Substitutions in a minibinder against an Rrf2 family regulator

The target is an Rrf2 family transcriptional regulator from Thermomonosporaceae.

Target sequence: MYVTARTDYAMRALLAMAAAGPEPISAPALAEAEQMPFTFLQTILGELRRSRLVVSQRGHDGGYRLARPATQITAGEVLRAMDTTFAPSDDGPRPADRRPTSTAAEHLEQLWRAADIALRRVLDETTLDDLARGRLPTHVQTLANYSD

Starting binder sequence: MLYRPPKITKEQWELADEILKFLKKEGEKGTPLSKLAKKIFEEFMDNLNGDALEEILEKYKRLKAAVKQ

A model of the two together, with the target as the first chain:
Amino acid sequence: MYVTARTDYAMRALLAMAAAGPEPISAPALAEAEQMPFTFLQTILGELRRSRLVVSQRGHDGGYRLARPATQITAGEVLRAMDTTFAPSDDGPRPADRRPTSTAAEHLEQLWRAADIALRRVLDETTLDDLARGRLPTHVQTLANYSD
Amino acid sequence: MLYRPPKITKEQWELADEILKFLKKEGEKGTPLSKLAKKIFEEFMDNLNGDALEEILEKYKRLKAAVKQ
Repeated sequence: MYVTARTDYAMRALLAMAAAGPEPISAPALAEAEQMPFTFLQTILGELRRSRLVVSQRGHDGGYRLARPATQITAGEVLRAMDTTFAPSDDGPRPADRRPTSTAAEHLEQLWRAADIALRRVLDETTLDDLARGRLPTHVQTLANYSD
Repeated sequence: MLYRPPKITKEQWELADEILKFLKKEGEKGTPLSKLAKKIFEEFMDNLNGDALEEILEKYKRLKAAVKQ
């Protein structure tokens, strides 16, 4: 799986908001806390707002907060919102996928599909709350601790 | 490279902000250079922490020189 800088920093900003609780946090405070360029963060926040993952609030105590509770936003949602061109295992029709000529080809398709499902499960079953608290789902934690 | 943790020094942070501000403003002007500025902006956004950063900086420097003409 490929994760762009934009996506990585988007996750960092969202986790900082989750850790801050329900109160908004300003863009300058987020940039300082996560050590990222202000213009870079402003662009990311715009994309997150357009994807309805954050809301902005005006005023003296304004800033950004999560649009939904951290328990209801998954890592998979964030990745798809930030960079759909790097989604794992593009499900679009491929010329190779239109050649079901052998049992080996069918088993390869099964393998790729299983890998895609496993990845999607990890990402879509892990919430921002899980990440912020360091309490990953049991199956995710088991995979992360796997050894030879 | 699949993924590397970002390592941005304070110096790089300030430089990146200056570059992004310039590219954003040039992209909004609607000139032929504006399309190039938008392209470089998106490349920088995706690769701030990547191995391609030096190549993107060179594209930025050439664009900046062309705009000053």

All structures and binding effects here are predicted by computation, and none was measured.

Problem 1. The first mutant changes L to F at position 2 of the binder, a loop residue that grazes target M1, Y2 and V3. Is predicted binding an improvement or a regression over the starting design?

Solution. Neither; it performs on par, and the starting design remains the running best. The new ring rests on target M1, a contact that seems to add little.

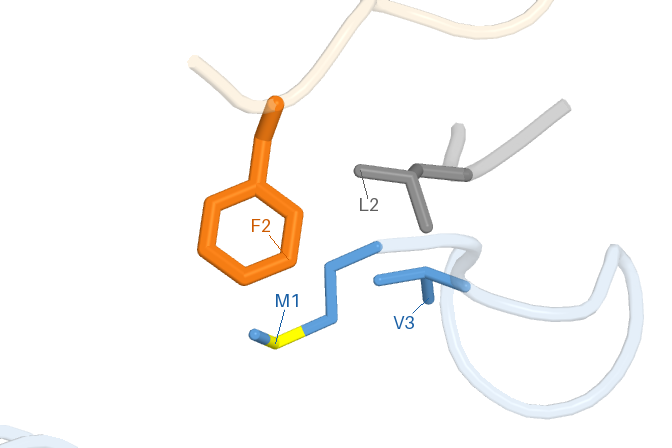
L to F at position 2, with the old binder laid onto the new pose, shows the old side chain in gray, the new in orange, and target M1 and V3 in blue. Throughout, dashed lines are the polar contacts of just the one model drawn; the text counts only contacts that most of the models share.

Problem 2. Binder D17, in the first helix, hydrogen-bonds to target T39, including its backbone. What does D to P at position 17 do to the modelled interaction?

Solution. It loosens it greatly, and the mutant is dropped. No reliable pose emerges. Proline cannot replace the carboxylate's hydrogen bonds and probably distorts the helix too.

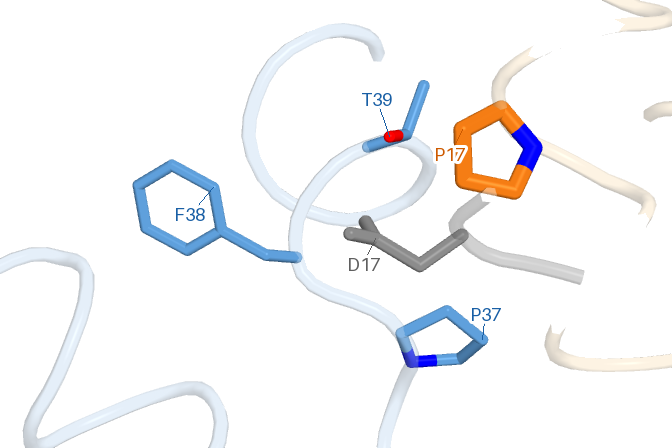
D to P at position 17, with target P37, F38 and T39.

Problem 3. W to L at position 13 replaces a first-helix ring lying against target A31, M36 and P37. Should we expect a downgrade from the running best?

Solution. No, a predicted upgrade, and it becomes the running best. Binder L13 keeps target M36 and P37 and trades A31 for Q35. A compact hydrophobic side chain may fit this target loop more easily.

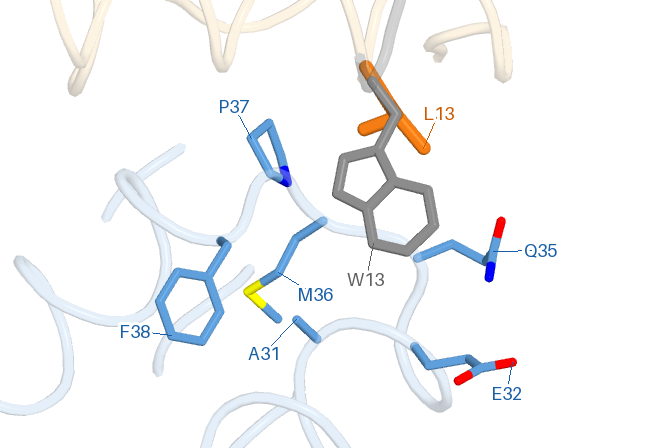
W to L at position 13, with target A31, Q35, M36 and P37.

Problem 4. Take P to Y at position 6, F to T at position 41 and L to T at position 48. Binder P6 touches target Y9, binder F41 touches target T43, and binder L48 touches target P37 and F40. Briefly: these substitutions and predicted binding?

Solution. They impair it severely and are discarded. The binder cannot be placed with confidence. The small, polar threonines plausibly give up hydrophobic packing, though no substitution is isolated.

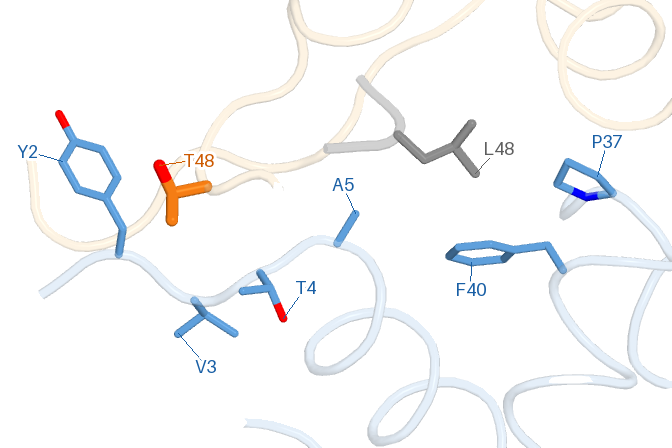
L to T at position 48, laid onto the earlier pose, with target A5, P37 and F40.

Problem 5. This mutant has I to V at position 8, L to V at position 20 and N to E at position 47. Binder L20 sits against target T39 and F40, while binder I8 and N47 skim target Y9 and A5 respectively. Is the binder predicted to become less effective?

Solution. Yes, far less effective, so the running best stands. No dependable pose is found. Valine's shorter reach and weaker helix preference could matter at position 20, but the other changes may contribute.

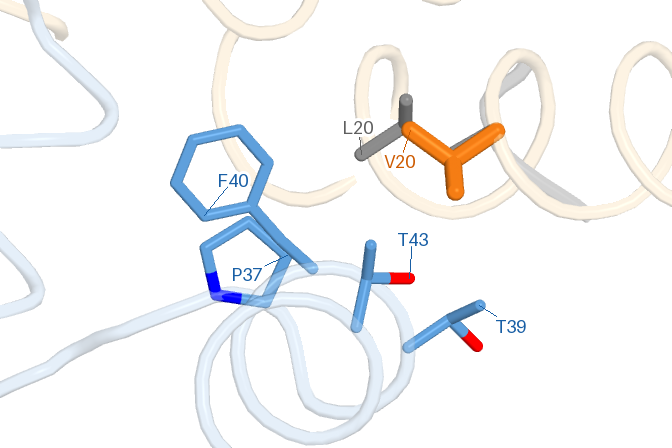
L to V at position 20, with target P37, T39, F40 and T43.

Problem 6. Consider L to F at position 2, K to M at position 21 and N to G at position 47. The old residues only brush target M1, T39 and A5 respectively. Is modelled binding an improvement or a regression?

Solution. A regression, and it is not kept. Binder F2 meets target V3, binder M21 still brushes target T39, and binder G47 has no lasting contact. Binder Y3 loses its packing and hydrogen bond with target D8, and binder P6 leaves target Y9. These indirect losses may explain the decline.

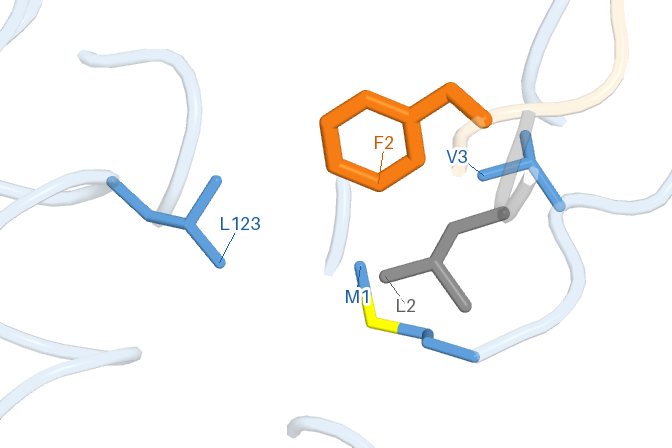
L to F at position 2, with the old binder laid onto the new pose, beside target M1, V3 and L123.

Problem 7. Next come E to D at position 42, L to F at position 48 and I to V at position 56. Binder E42, in the second helix, makes a salt bridge and a backbone hydrogen bond with target R6 but lies near the like-charged target E47. Binder L48, in a loop, touches target P37 and F40, and binder I56 has no stable contact. What happens to the predicted interaction?

Solution. It tightens, and all three substitutions are carried forward. Binder D42 keeps the salt bridge, and binder F48 reaches target Y9 as well as P37 and F40. Binder L20 and K21 gain packing on target P37 and T39 respectively, while binder Y3 loses its hydrogen bond to target D8. The shorter acid may ease repulsion, and the ring may suit its aromatic neighbours, but the credit cannot be divided.

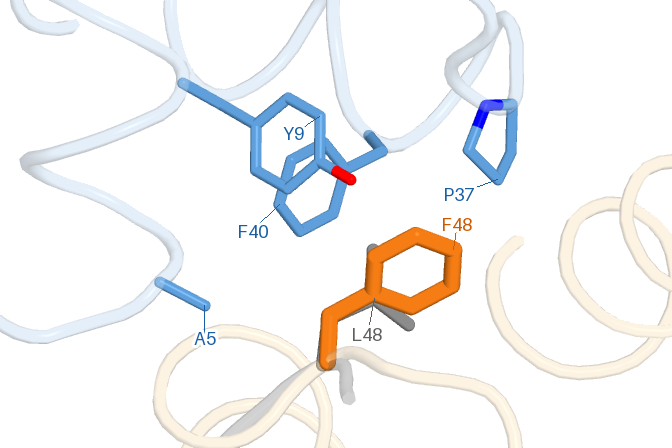
L to F at position 48, with target A5, Y9, P37 and F40.

Problem 8. This mutant combines Y to K at position 3, L to S at position 13 and K to T at position 21. Binder Y3 now has no stable contact, binder L13 covers target Q35, M36 and P37, and binder K21 leans on target T39. Should it be considered a predicted downgrade?

Solution. Yes, a large one, and it is set aside. Binder S13 only grazes target M36 and P37, and binder L20 loses target P37. Binder T21 hydrogen-bonds to target T39 and binder I8 reaches target P37, but these gains apparently cannot replace leucine's hydrophobic cover.

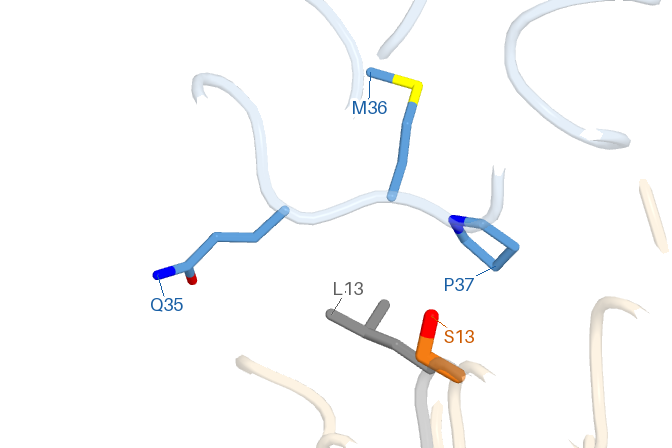
L to S at position 13, with target Q35, M36 and P37.

Problem 9. Take I to F at position 8, L to F at position 20 and M to L at position 45. Binder I8 has no lasting contact, and binder L20 touches target P37, T39 and F40. Binder M45 nestles against target R6, F40 and T43, with a backbone-to-backbone hydrogen bond to that arginine. In brief, what is the computed effect on binding?

Solution. It is badly impaired, and the running best stays. Binder F20 and L45 keep the same packing partners, but the backbone bond disappears. Binder F8 skims target Y9, while binder Y3 and P5 gain target Y9 and R12 respectively. Bulkier or branched side chains may keep the backbones from seating properly.

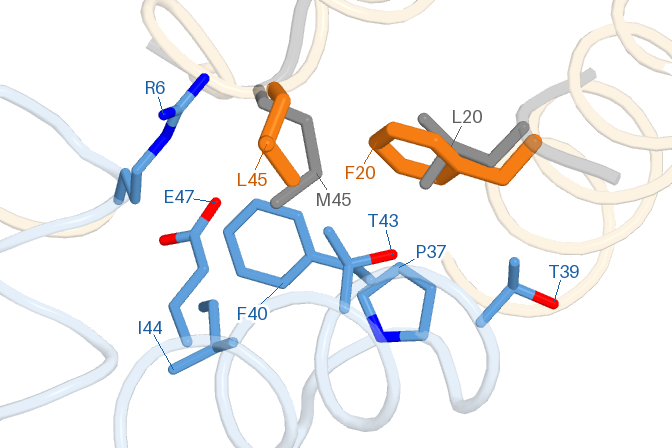
M to L at position 45 and L to F at position 20, with target R6, P37, T39, F40 and T43.

Problem 10. The first helix receives L to Q at position 20, K to G at position 21 and K to S at position 24. Binder L20 contacts target P37, T39 and F40, binder K21 rests on target T39, and binder K24 grazes target T39 and T43. Does this render the binder less effective in the model?

Solution. Yes, much less effective, and it is dropped. The pose is uncertain. Glutamine may be too polar for this patch, and glycine may weaken the helix.

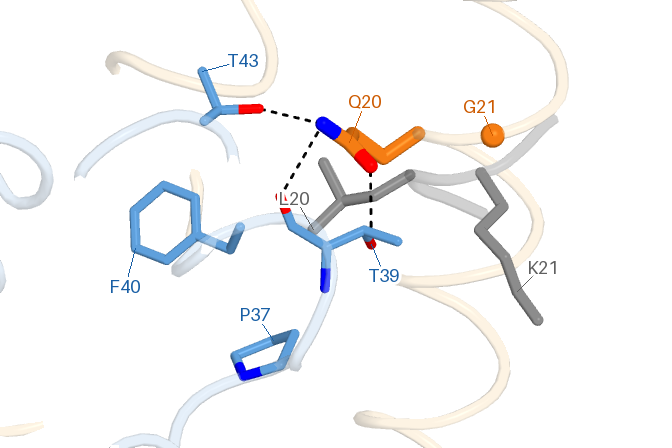
L to Q at position 20 and K to G at position 21, with target P37, T39, F40 and T43.

Problem 11. Consider P to N at position 6, F to S at position 41 and M to W at position 45. Binder P6 brushes target Y9, binder F41 touches target T43, and binder M45 holds target R6, F40 and T43. Is this an improvement or a regression in predicted binding?

Solution. A steep regression, also discarded. With no trustworthy pose, we can only suggest that serine leaves a gap while tryptophan crowds the space methionine filled.

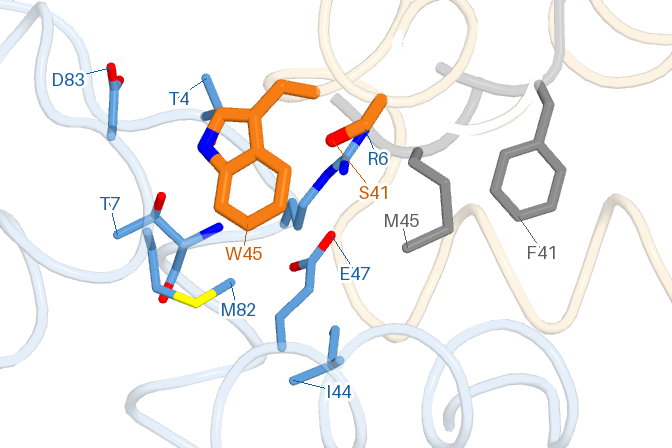
M to W at position 45 and F to S at position 41, laid onto the earlier pose, with target R6, I44 and E47.

Problem 12. This mutant has L to F at position 2, P to A at position 5 and L to E at position 15. None of the old residues consistently touches the target. What does it do to the computed interaction?

Solution. It tightens it, and all three join the running best. The new residues make no stable contact either. Binder M45 gains target I44 and binder L20 loses target P37, suggesting a small shift, but the contacts do not really explain the gain.

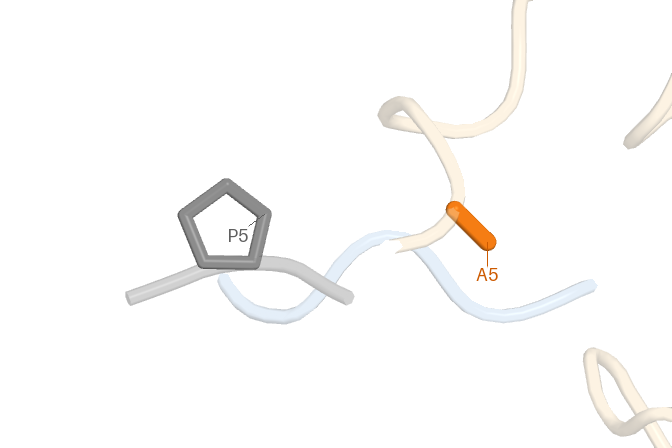
P to A at position 5, with the old binder laid onto the new pose and no target residue near enough to draw.

Problem 13. E to K at position 14, E to K at position 55 and K to A at position 68 replace helical residues with no lasting target contact. Is a downgrade expected?

Solution. No, essentially a lateral move in predicted binding, so the running best is unchanged. The new residues also stay off the target, which probably explains why their charges matter little.

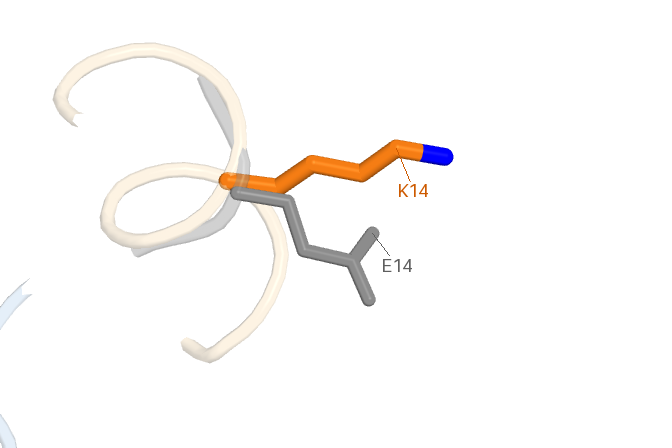
E to K at position 14, with no target residue near enough to draw.

Problem 14. Take D to Y at position 17, K to L at position 21 and D to T at position 46. Binder D17 touches target P37 and hydrogen-bonds to target T39 and the backbone of target F38 and T39. Binder K21 grazes target T39. Binder D46 touches target T4, pairs backbones with target A5 and forms a salt bridge with target R6. Briefly: this mutant and predicted binding?

Solution. Binding is predicted to suffer heavily, and nothing is kept. No convincing pose remains. Removing both carboxylates likely costs polar anchors on both binding helices.

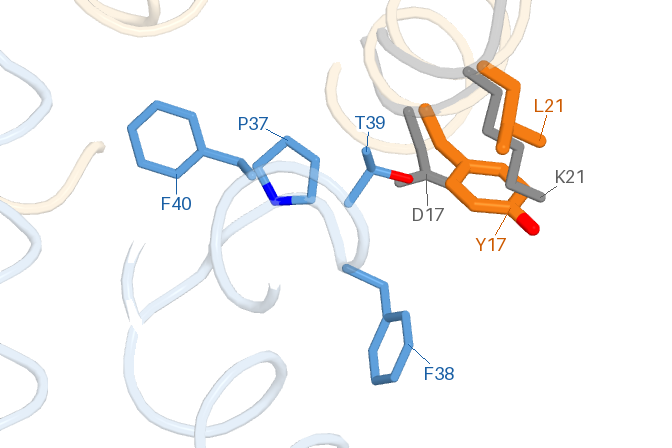
D to Y at position 17 and K to L at position 21, laid onto the earlier pose, with target P37, F38, T39 and F40.

Problem 15. Next are L to Y at position 13, D to W at position 42 and F to Y at position 48. Binder L13 covers target Q35, M36 and P37, binder D42 has a salt bridge and a backbone hydrogen bond with target R6, and binder F48 meets target Y9, P37 and F40. Is the binder predicted to be less effective?

Solution. Yes, far less, and the running best holds. Both tyrosines keep the old partners, and binder Y13 adds a hydrogen bond to the backbone of target Q35. Binder W42 lies against target R6, T43 and E47 but cannot form the salt bridge. That loss is a plausible cause, as is the added bulk.

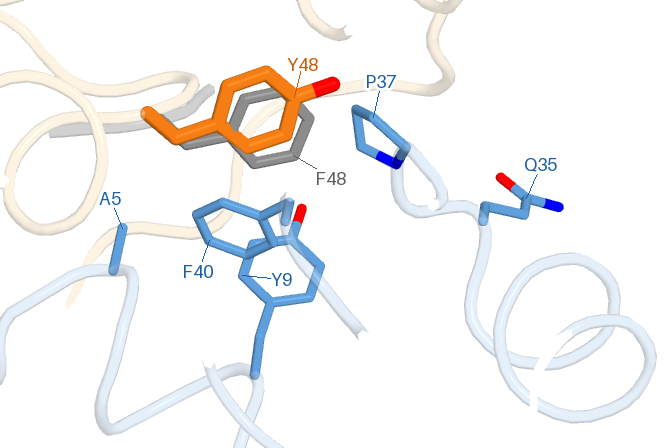
F to Y at position 48, with target Y9, Q35, P37 and F40.

Problem 16. Consider I to V at position 8, L to F at position 20 and D to P at position 42. Binder I8 skims target Q35, binder L20 contacts target T39 and F40, and binder D42 pairs with target R6. Does computed binding improve or regress?

Solution. It regresses sharply, and the mutant is dropped. Binder P42 loses hold of the target, and binder A16 and M45 lose target P37 and I44 respectively. Binder F20 adds target P37, while target Y9 gains packing from binder P6 and a light touch from binder V8. Proline removes the charge pair and may bend the helix, though binder F20 could share the blame.

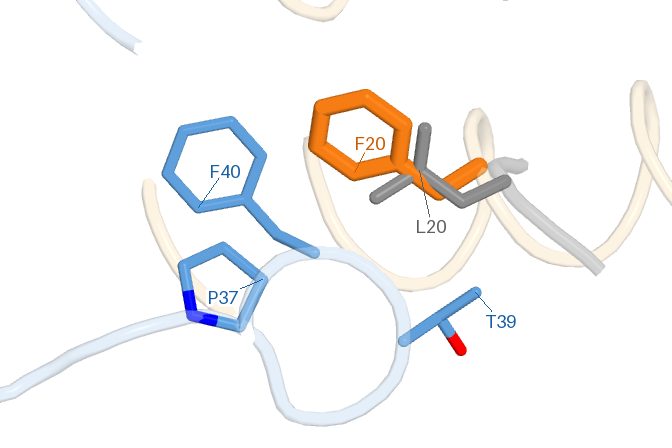
L to F at position 20, with target P37, T39 and F40.

Problem 17. Binder F41, in the second helix, presses on target T43. What does F to L at position 41 do to the predicted interaction?

Solution. It loosens it greatly and is not kept. Binder L41 has no stable target contact, although binder K24 now rests on target T39 and hydrogen-bonds to target T43. Hydrophobicity alone seems insufficient here without the ring's reach.

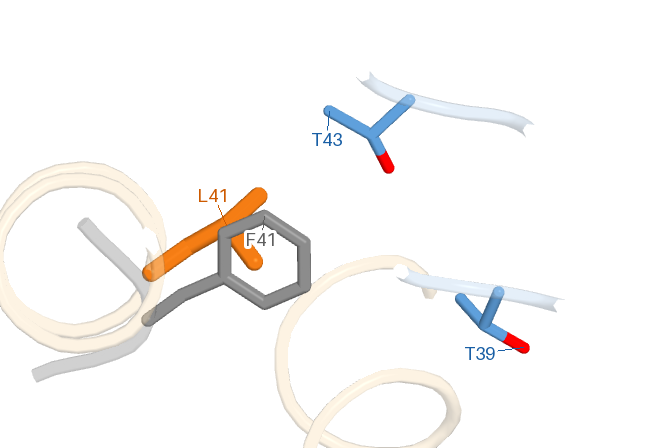
F to L at position 41, with target T39 and T43.

Problem 18. This mutant has A to E at position 16, L to M at position 20 and F to D at position 41. Binder A16 touches target P37, binder L20 touches target T39 and F40, and binder F41 touches target T43. Should it count as a predicted downgrade?

Solution. Yes, a downgrade, and it is set aside. Binder E16 only grazes target P37, binder M20 keeps leucine's partners, and binder D41 loses contact. Binder K24 again engages target T39 and T43, and binder F48 gains target M36. Losing the ring probably hurts again, but the contacts do not settle why the decline is smaller than with leucine alone.

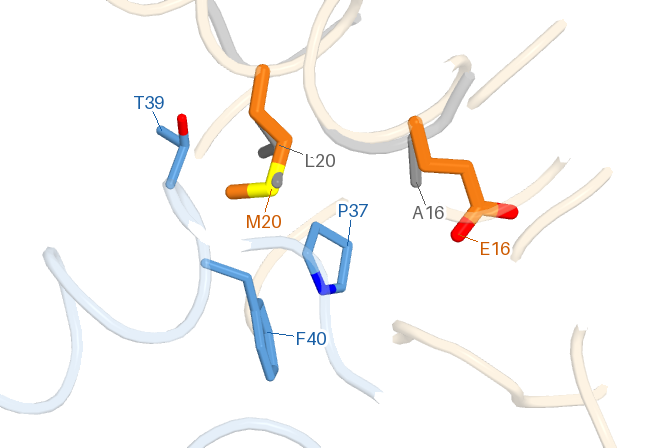
L to M at position 20 and A to E at position 16, with target P37, T39 and F40.

The overall best is the mutant from Problem 12, which has a confidently modelled interface and is predicted to bind far better than the start. It carries L to F at position 2, P to A at position 5, W to L at position 13, L to E at position 15, E to D at position 42, L to F at position 48 and I to V at position 56.

Final binder sequence: MFYRAPKITKEQLEEADEILKFLKKEGEKGTPLSKLAKKIFDEFMDNFNGDALEEVLEKYKRLKAAVKQ

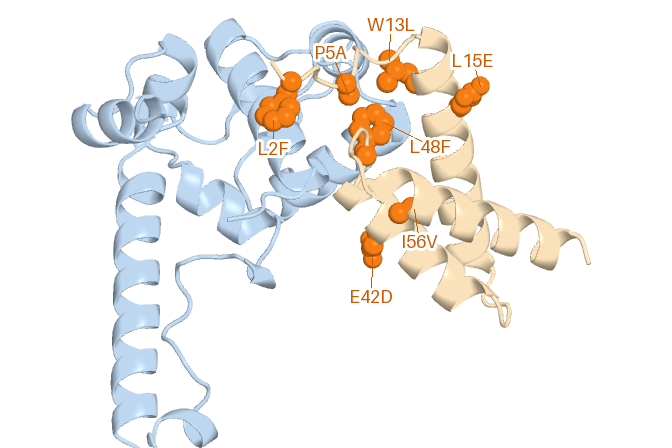
The final complex, with the target pale blue, the binder pale orange and side chains that differ from the start as orange spheres.

The predictions favor a fitted hydrophobic surface over the target stretch from Q35 to I44. On the binder, that means leucine at 13 and a small alanine at 16 against the target loop around P37, leucine at 20 against target T39 and F40, and phenylalanine at 41 reaching target T43. A flexible methionine at 45 spans target R6, F40, T43 and I44, and phenylalanine at 48 sits among target Y9, P37 and F40.

They also favor polar anchors around that surface: binder D17 hydrogen-bonding to target F38 and T39 at the start of their helix, binder D42 and D46 pairing with target R6, and binder N49 hydrogen-bonding to target Y9. The backbones of binder M45 and D46 bond to those of target R6 and A5.

The clearest things to avoid are proline at binder position 17 and leucine at 41, each tested alone. Combined mutants also argue, less directly, against removing the anchoring acids, putting polar residues at the hydrophobic positions, or adding rings at 20 and 45.